Substitutions in a minibinder against structural protein P5

The target is structural protein P5 from an uncultured Alistipes species: MSRGLDNRNPGNIRRSRVRYKGEVHPSSDPEFKQFRSAAWGYRAVFVVLHTYRVRHSLDTVAQMIARWAPPSENRTDLYVRFVAGACGVAEDEVLDTLDGGTMIPLVRAVSRMENGVAADAAAVLRGWELFAEDYGGSRTAAKMPSAHVRSPGGRPGACRAKNLPQGRTAVPGGAGASSRRRKPKETK

The starting design is a minibinder of 64 residues: MKLTPEEMDRIVAEVIADDAEVSAEYRANPGSPEAQEAYAALLEVLADVILLYEEFLEEQRALQ

In silico complex, binder last:
């Protein structure tokens, strides 16, 4: 299990003076917060993205992901493309962070990138419900059908990337960038 | 076997080209089950390439 999932912090939100509902304090991880459940961890991700929009005017996939996964450490262009595709939105489309039809797929995509595995859909939905209870979010019909975000049966990465390196270079379960991403500090 | 920067660039260029082709077909035929499956598979490949690239950057920094 990834470091984020071990912490019940699927967004890898860094330790800070800001406290989120459901946070376990102090965290036993020296860099990252811990939450009582994955659902509370997902709620915190919805809060961070909402804060991006309302306090920092970062309101598109391109802008949010540039903050979340900066170019100095990532191919942010590919990350933006992946999240936008998973959500069924254009990269520069203004998002409503109170719209669950958009934000639930977005957070599932971010979780996939942070942890290297498909998000627990039930935990994401519970995190959304906890967020919406406090912030007044609503649901609309999901834009891209949920079918395109479905985990394929067992063999992710059956593409040309796997054909170049042989053996053990197929998608490693990544202690790497996903667990060490520089996440935005929580801002209120 | 470690990837060279040139090999990593080719992998990225290939997924970008595949994305353009598959995405265009999906936009033209969004109700097609074949186009939907190809689009979903492309997104999984894209996620894998992103994670591979991040590991590649970590390895390059460790060599510095």
């Amino acid at each position: 299990m990834s470091r984020g999932l071990d912490n019940r912090n699927p967004g890898n939100i860094r330790r800070s003076r800001v406290r989120y509902k459901g946070e376990v304090h102090p965290s036993s991880d020296p860099e990252f917060k811990q939450f009582r459940s994955a659902a509370w961890g997902y709620r915190a991700v919805f809060v961070v993205l909402h804060t991006y929009r309302v306090r920092h005017s970062l309101d598109t996939v391109a802008q949010m992901i540039a903050r979340w996964a900066p170019p100095s450490e990532n191919r942010t262009d590919l990350y933006v493309r992946f999240v936008a595709g998973a959500c069924g939105v254009a990269e520069d489309e203004v998002l409503d962070t109170l719209d669950g039809g958009t934000m639930i797929p977005l957070v599932r995509a971010v979780s996939r990138m942070e942890n290297g595995v498909a998000a627990d859909a039930a935990a994401v939905l519970r995190g959304w419900e906890l967020f919406a209870e406090d912030y007044g979010g609503s649901r609309t019909a999901a834009k891209m059908p949920s079918a395109h975000v479905r985990s394929p049966g067992g063999r992710p990465g059956a593409c040309r990337a796997k054909n170049l390196p042989q053996g053990r270079t197929a998608v490693p379960g990544g202690a790497g960038a996903s667990s060490r991403r520089r996440k935005p500090k929580e801002t209120k | 076997m470690k990837l060279t920067p040139e090999e990593m660039d080719r992998i990225v260029a290939e997924v970008i080209a595949d994305d353009a082709e598959v995405s265009a077909e999906y936009r033209a035929n969004p109700g097609s089950p074949e186009a939907q499956e190809a689009y979903a598979a492309l997104l999984e490949v894209l996620a894998d390439v992103i994670l591979l690239y991040e590991e590649f950057l970590e390895e390059q920094r460790a060599l510095q």

The site centres on target helix residues L78, R81, F82, G85, R112 and M113. The binder's second helix covers the nonpolar part with L43, L46, A47, I50 and L51, while D19 and S23 on its first helix engage target R81. All structures and outcomes here are computed, not measured, and real binding may differ. Each trial modifies the current lead, initially the starting design. Substituted residues always belong to the binder, and their contact partners to the target.

Trial 1. Y39->F + E55->L alters the second helix, where Y39 hydrogen-bonds to R81 and rests against G85 and M144, and E55 touches P172. Predicted affinity following these substitutions turns out far lower. No reliable binding mode emerges. Losing the tyrosine hydroxyl may contribute, but the effects cannot be separated.

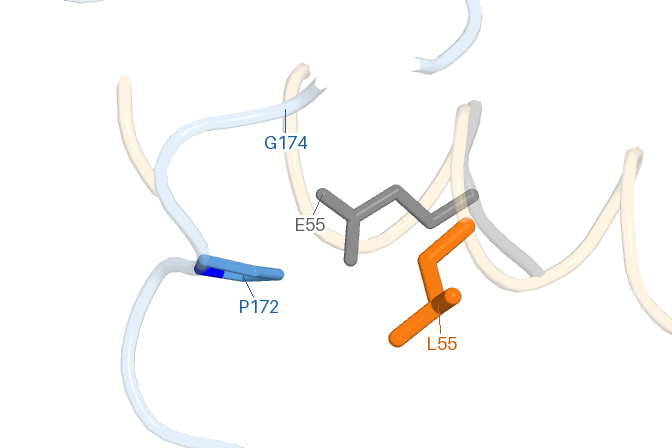
E55->L near target P172 and G174, with the old side chain gray, the new one orange and target residues blue. The close-ups each come from a single predicted structure, whose polar contacts are dashed; only those that persist from model to model count as bonds in the text.

Trial 2. V45->M + E55->F changes second-helix residues that graze C159 and lie against P172, respectively. It would seem that the pair leaves predicted affinity far lower. The binder's placement is too uncertain to show why.

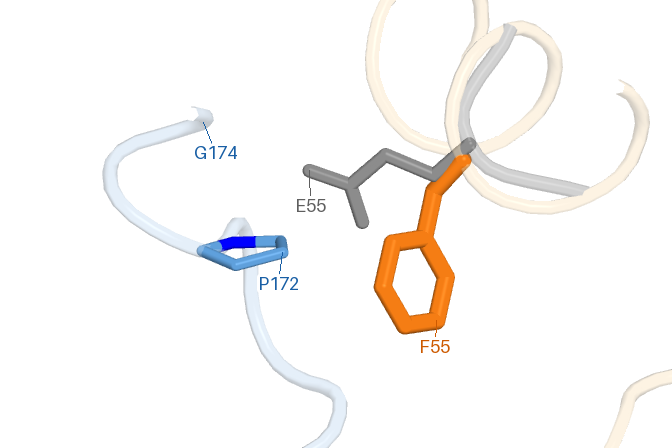
E55->F near target P172 and G174.

Trial 3. D19->E + R61->Q lengthens the first-helix acid paired with R81 and neutralizes a residue near the binder's C-terminus that brushes E73. Following this, the target is expected to be bound worse than by the current lead. E19 keeps the salt bridge and Q61 grazes R180, but the binder moves and its S23 loses the hydrogen bond to R81. The shorter acid may suit that shared arginine better.

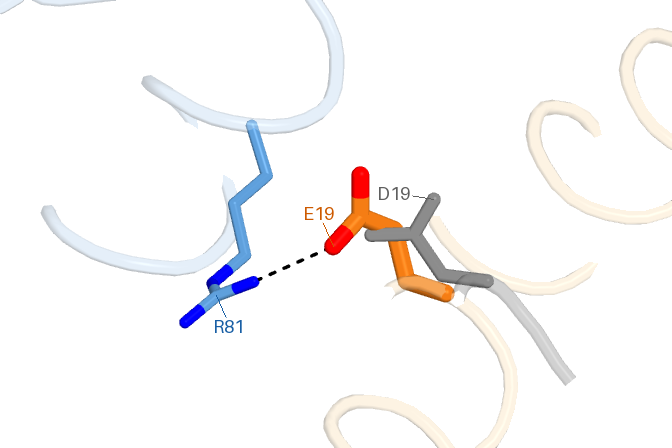
D19->E beside target R81.

Trial 4. L43->V + A47->I changes the middle of the second helix, where both residues contact F82 and L43 also meets G85. Computed affinity turns out much lower, and the binder has no dependable placement. Both new side chains branch close to the backbone, which may fit poorly against F82.

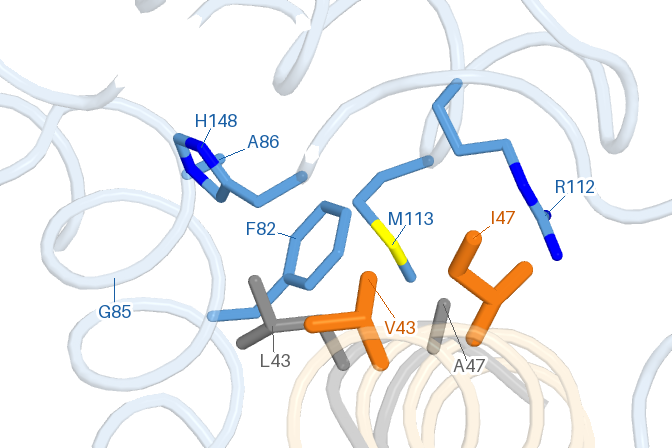
L43->V + A47->I with target F82, G85, R112 and M113.

Trial 5. A47->V + E55->L replaces the alanine on F82 and the glutamate on P172. This appears to leave modelled affinity far lower, again without a trustworthy complex. Early branching at position 47 may be unfavorable, although E55->L also featured in trial 1.

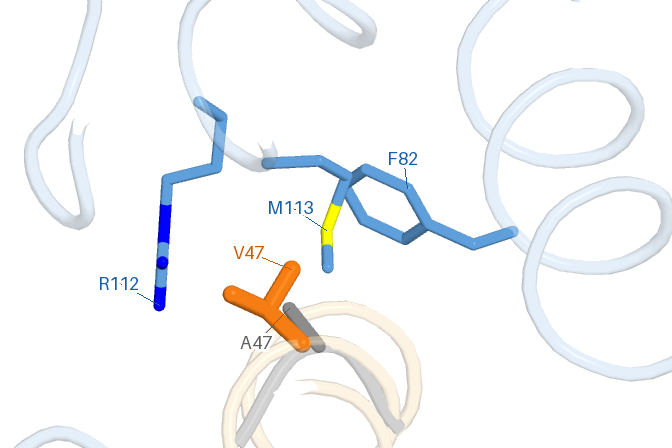
A47->V with target F82, R112 and M113.

Trial 6. A47->L + I50->T enlarges the alanine on F82 and, a turn further along, shrinks the isoleucine touching L78, F82 and M113. Following these substitutions, the target is predicted to be bound better than by the current lead, and both are carried forward. L47 spans F82, R112 and M113, while T50 meets Y79 and M113. The binder shifts: its V49 replaces its I16 on target L78, its Y26 leaves M144, and its D48 loses a salt bridge to R112. Leucine plausibly fills space that alanine leaves open, with the smaller threonine accommodating the move.

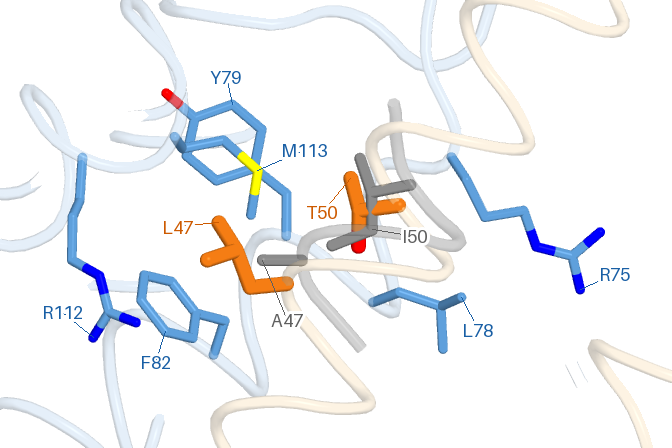
A47->L + I50->T among target L78, Y79, F82, R112 and M113.

Trial 7. V45->T + T50->I changes a valine with no consistent partner and restores isoleucine where threonine touches Y79 and M113. Expected affinity turns out far lower. I50 contacts L78 and Y79, while binder V49 loses L78 and binder L51 loses M113. Position 45 remains unengaged, so extra bulk at 50 is the likelier cause, though it is not isolated.

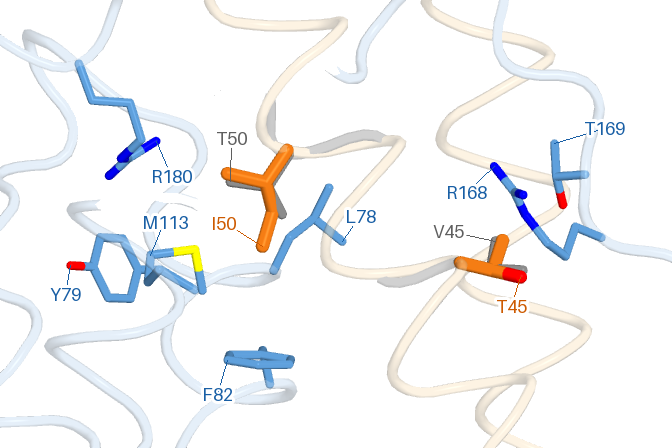
V45->T + T50->I with target L78, Y79, F82 and M113.

Trial 8. E44->K + E54->P replaces second-helix acids that form salt bridges with R112 and R181, respectively. It would seem that this leaves computed affinity much lower. No credible arrangement is found. Lysine could repel R112, and proline could disrupt the helix.

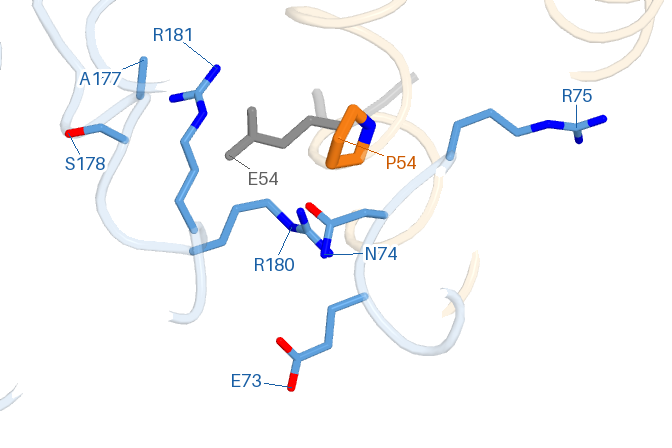
E54->P near target E73, N74 and R181.

Trial 9. L52->F + E54->Q changes a second-helix leucine lacking stable contacts and neutralizes the partner of R181. Following this, the modelled target is bound far worse than by the current lead. F52 finds no partner and Q54 only brushes N74. The binder shifts, gaining some contacts but losing those of its S23 with R81, V49 with L78 and T50 with Y79. The missing salt bridge may underlie this.

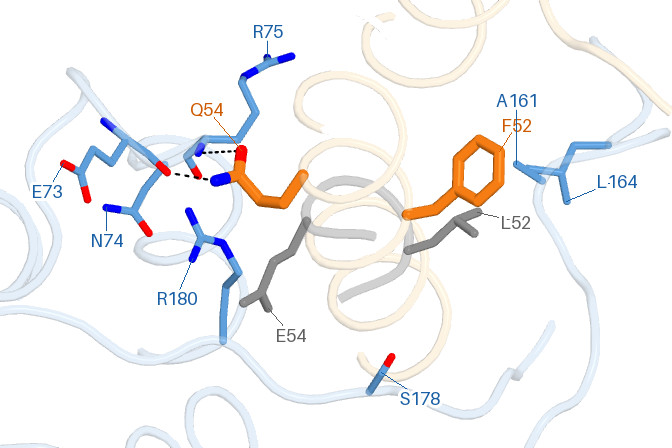
L52->F + E54->Q with target E73, N74, A161 and L164.

Trial 10. D19->E + E54->V alters the acids paired with R81 and R181. Predicted affinity turns out far lower. E19 retains its salt bridge, but V54 merely skims E73 and N74, and binder S23 again loses R81. New first-helix packing on target R75, L78 and R81 apparently cannot make up for the lost polar contacts.

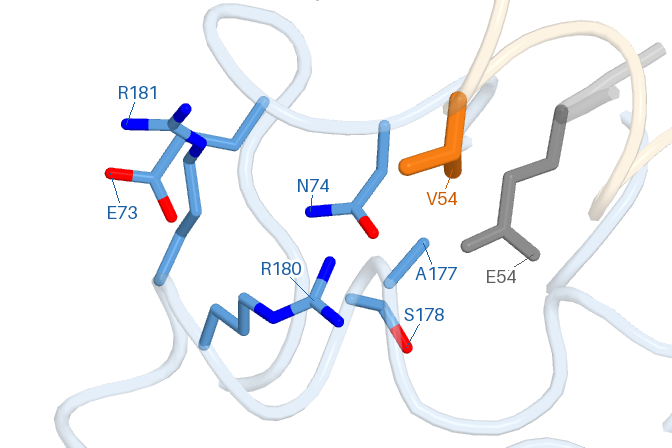
E54->V near target E73, N74 and R181.

Trial 11. R27->E + E54->R reverses two charges, at a first-helix position without a regular partner and at the salt bridge to R181. The pair appears to leave predicted affinity higher, and this variant becomes the current lead. R54 hydrogen-bonds to N74 and forms a salt bridge with E114, whereas E27 only grazes S151. The repositioned binder also links its D18 to the R160 backbone, V45 to A161 and L57 to E73. Arginine's reach and charge offer a plausible explanation, though E27 may contribute.

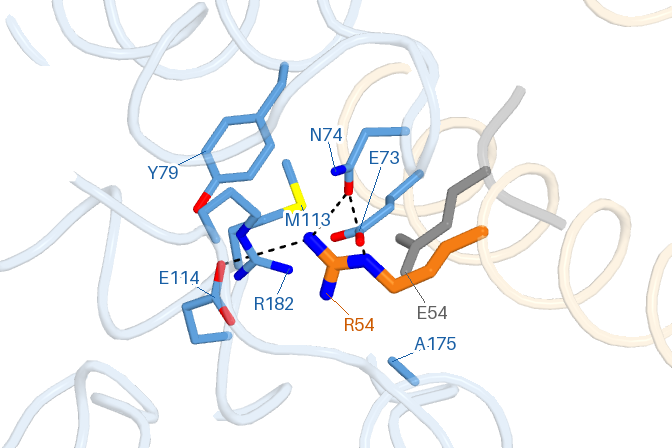
E54->R with target E73, N74, Y79 and E114.

Trial 12. R54->E + L57->Y replaces the arginine bonded to N74 and E114 and a nearby leucine resting on E73 and N74. Following this, the target is expected to be bound far worse than by the current lead. E54 scarcely reaches N74, and Y57 keeps only E73. An acid probably fits poorly near target E73 and E114, though tyrosine's bulk may also matter.

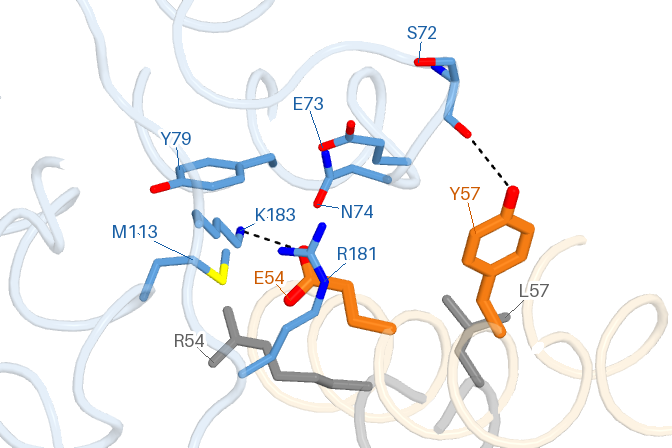
R54->E + L57->Y with target S72, E73 and N74.

Trial 13. E21->D + E55->S shortens two glutamates. First-helix E21 has a salt bridge to R160 and a backbone hydrogen bond with R155, while E55 lightly touches R168. Computed affinity turns out essentially unchanged, and the current lead stays. Neither new residue holds a contact, and binder D18 loses its bond to the R160 backbone as binder V45 leaves A161. These peripheral contacts may add little.

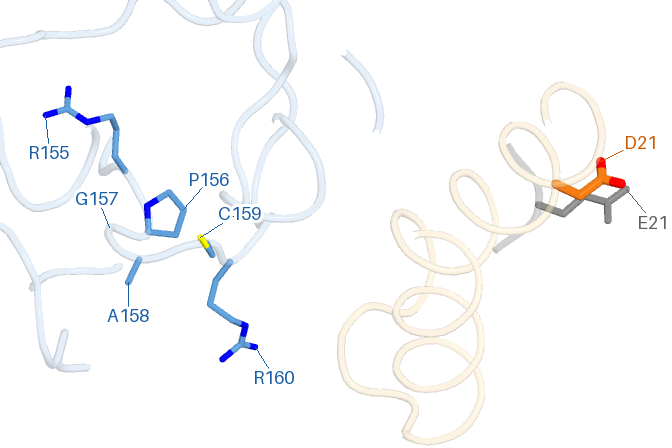
E21->D beside target R155 through R160.

Trial 14. P30->M + R54->S changes an unengaged loop proline and the arginine that holds N74 and E114. It would seem that this leaves modelled affinity lower. M30 makes no lasting contact, and S54 only brushes N74 and R181. Despite some new packing elsewhere, serine is probably too short, and too neutral, to replace arginine.

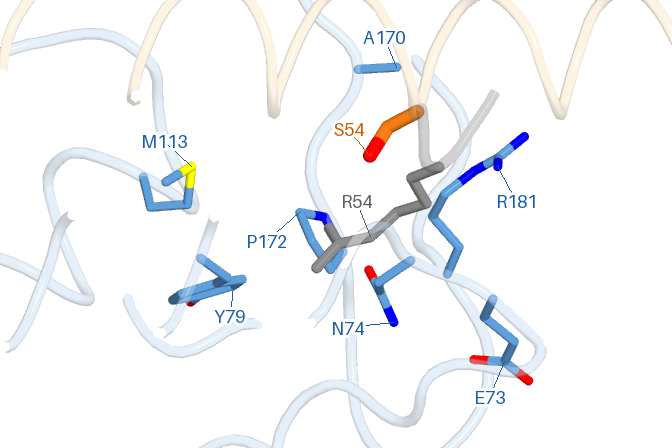
R54->S near target E73, N74 and R181.

Trial 15. V45->M + Y53->K changes the second-helix valine on A161 and the tyrosine lying against N74 and R75. Following this, the target is predicted to be bound worse than by the current lead. M45 reaches A161 and K162, but K53 retains only R75, and binder D18 and L46 lose their links to the R160 backbone and L78. Exchanging a ring for a positive charge beside R75 may be costly.

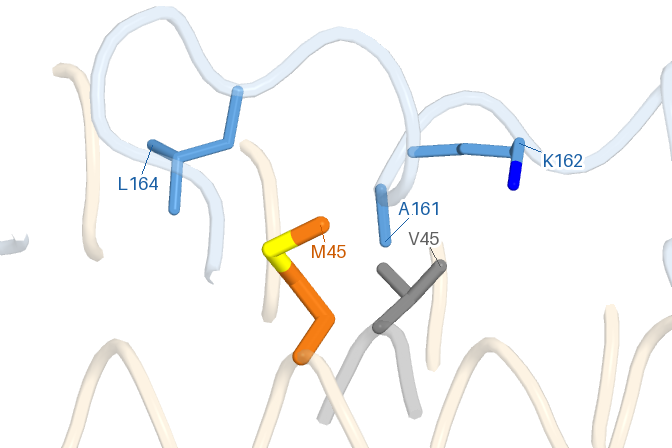
V45->M with target A161, K162 and L164.

Trial 16. E21->Y + E44->W puts aromatic rings in place of the acids paired with R160 and R112. Expected affinity turns out far lower. Y21 has no stable partner, and W44 lies against R112 and H148 without a salt bridge. Since trial 13 tolerates losing the contacts of E21, position 44 is the stronger suspect.

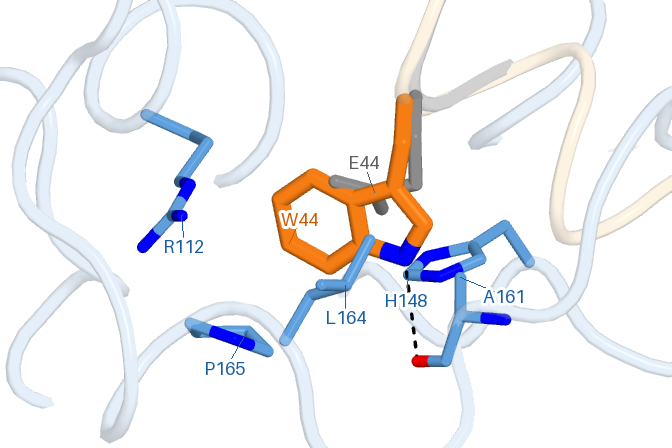
E44->W with target R112 and H148.

Trial 17. L46->G + E55->I removes a central side chain touching L78, R81 and F82 and replaces the glutamate grazing R168. This appears to leave predicted affinity about where it was, and neither substitution is kept. G46 hardly meets F82, and I55 is unengaged. Binder V15, D19 and L42 now contact F82, which may compensate for the missing leucine.

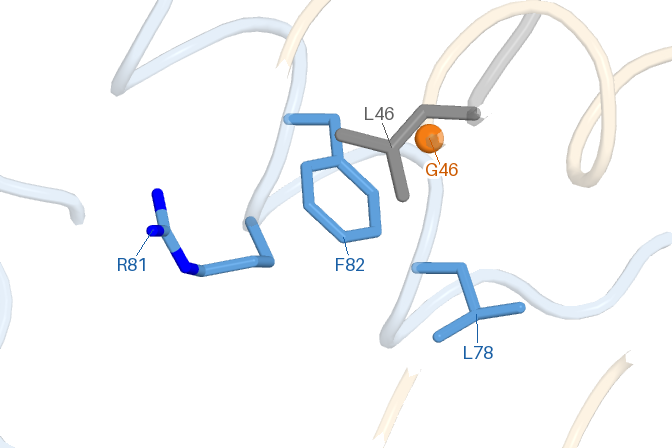
L46->G with target L78, R81 and F82.

Trial 18. A17->Q + L43->Y enlarges a first-helix alanine just touching R160 and the leucine on F82 and G85. Following this, the modelled target is bound worse than by the current lead. Q17 holds no contact, while Y43 meets F82, A86 and R150 but not G85, and binder L46 loses L78. Tyrosine may be too large for this spot.

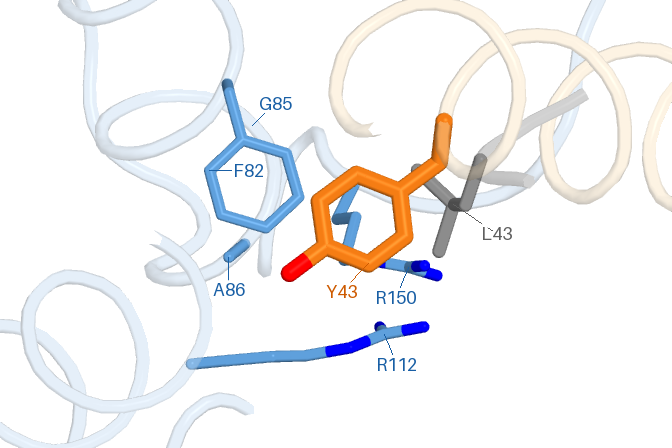
L43->Y with target F82, G85, A86 and R150.

The best design carries R27->E + A47->L + I50->T + E54->R and is predicted to bind far better than the start, with a confidently modelled interface: MKLTPEEMDRIVAEVIADDAEVSAEYEANPGSPEAQEAYAALLEVLLDVTLLYREFLEEQRALQ

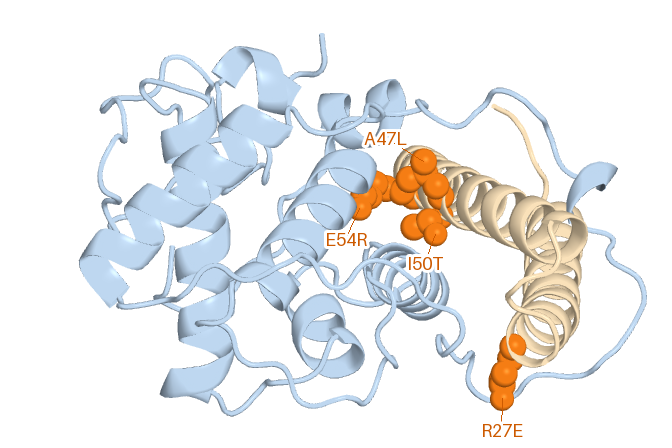
The final complex, with the target pale blue, the binder pale orange and side chains that differ from the start as orange spheres.

The predictions favor a largely nonpolar second-helix face over target L78, Y79, F82 and M113, with leucine at binder positions 43 and 47 and the smaller threonine at 50, supported by V49 and L51. Around it they favor matched polar partners: binder D19 and S23 for target R81, binder E44 for target R112, and binder R54 for target N74 and E114. Binder Y53 and L57 cover the target loop from E73 to R75.

Because substitutions come in pairs, single-position preferences remain inferences. The predictions argue against valine or isoleucine at binder position 47, valine or tyrosine at 43, a longer acid at 19, lysine at 53, and giving up the acid at 44 or the arginine at 54. Positions 21, 46 and 55 accept some changes in the final design, without predicted gain.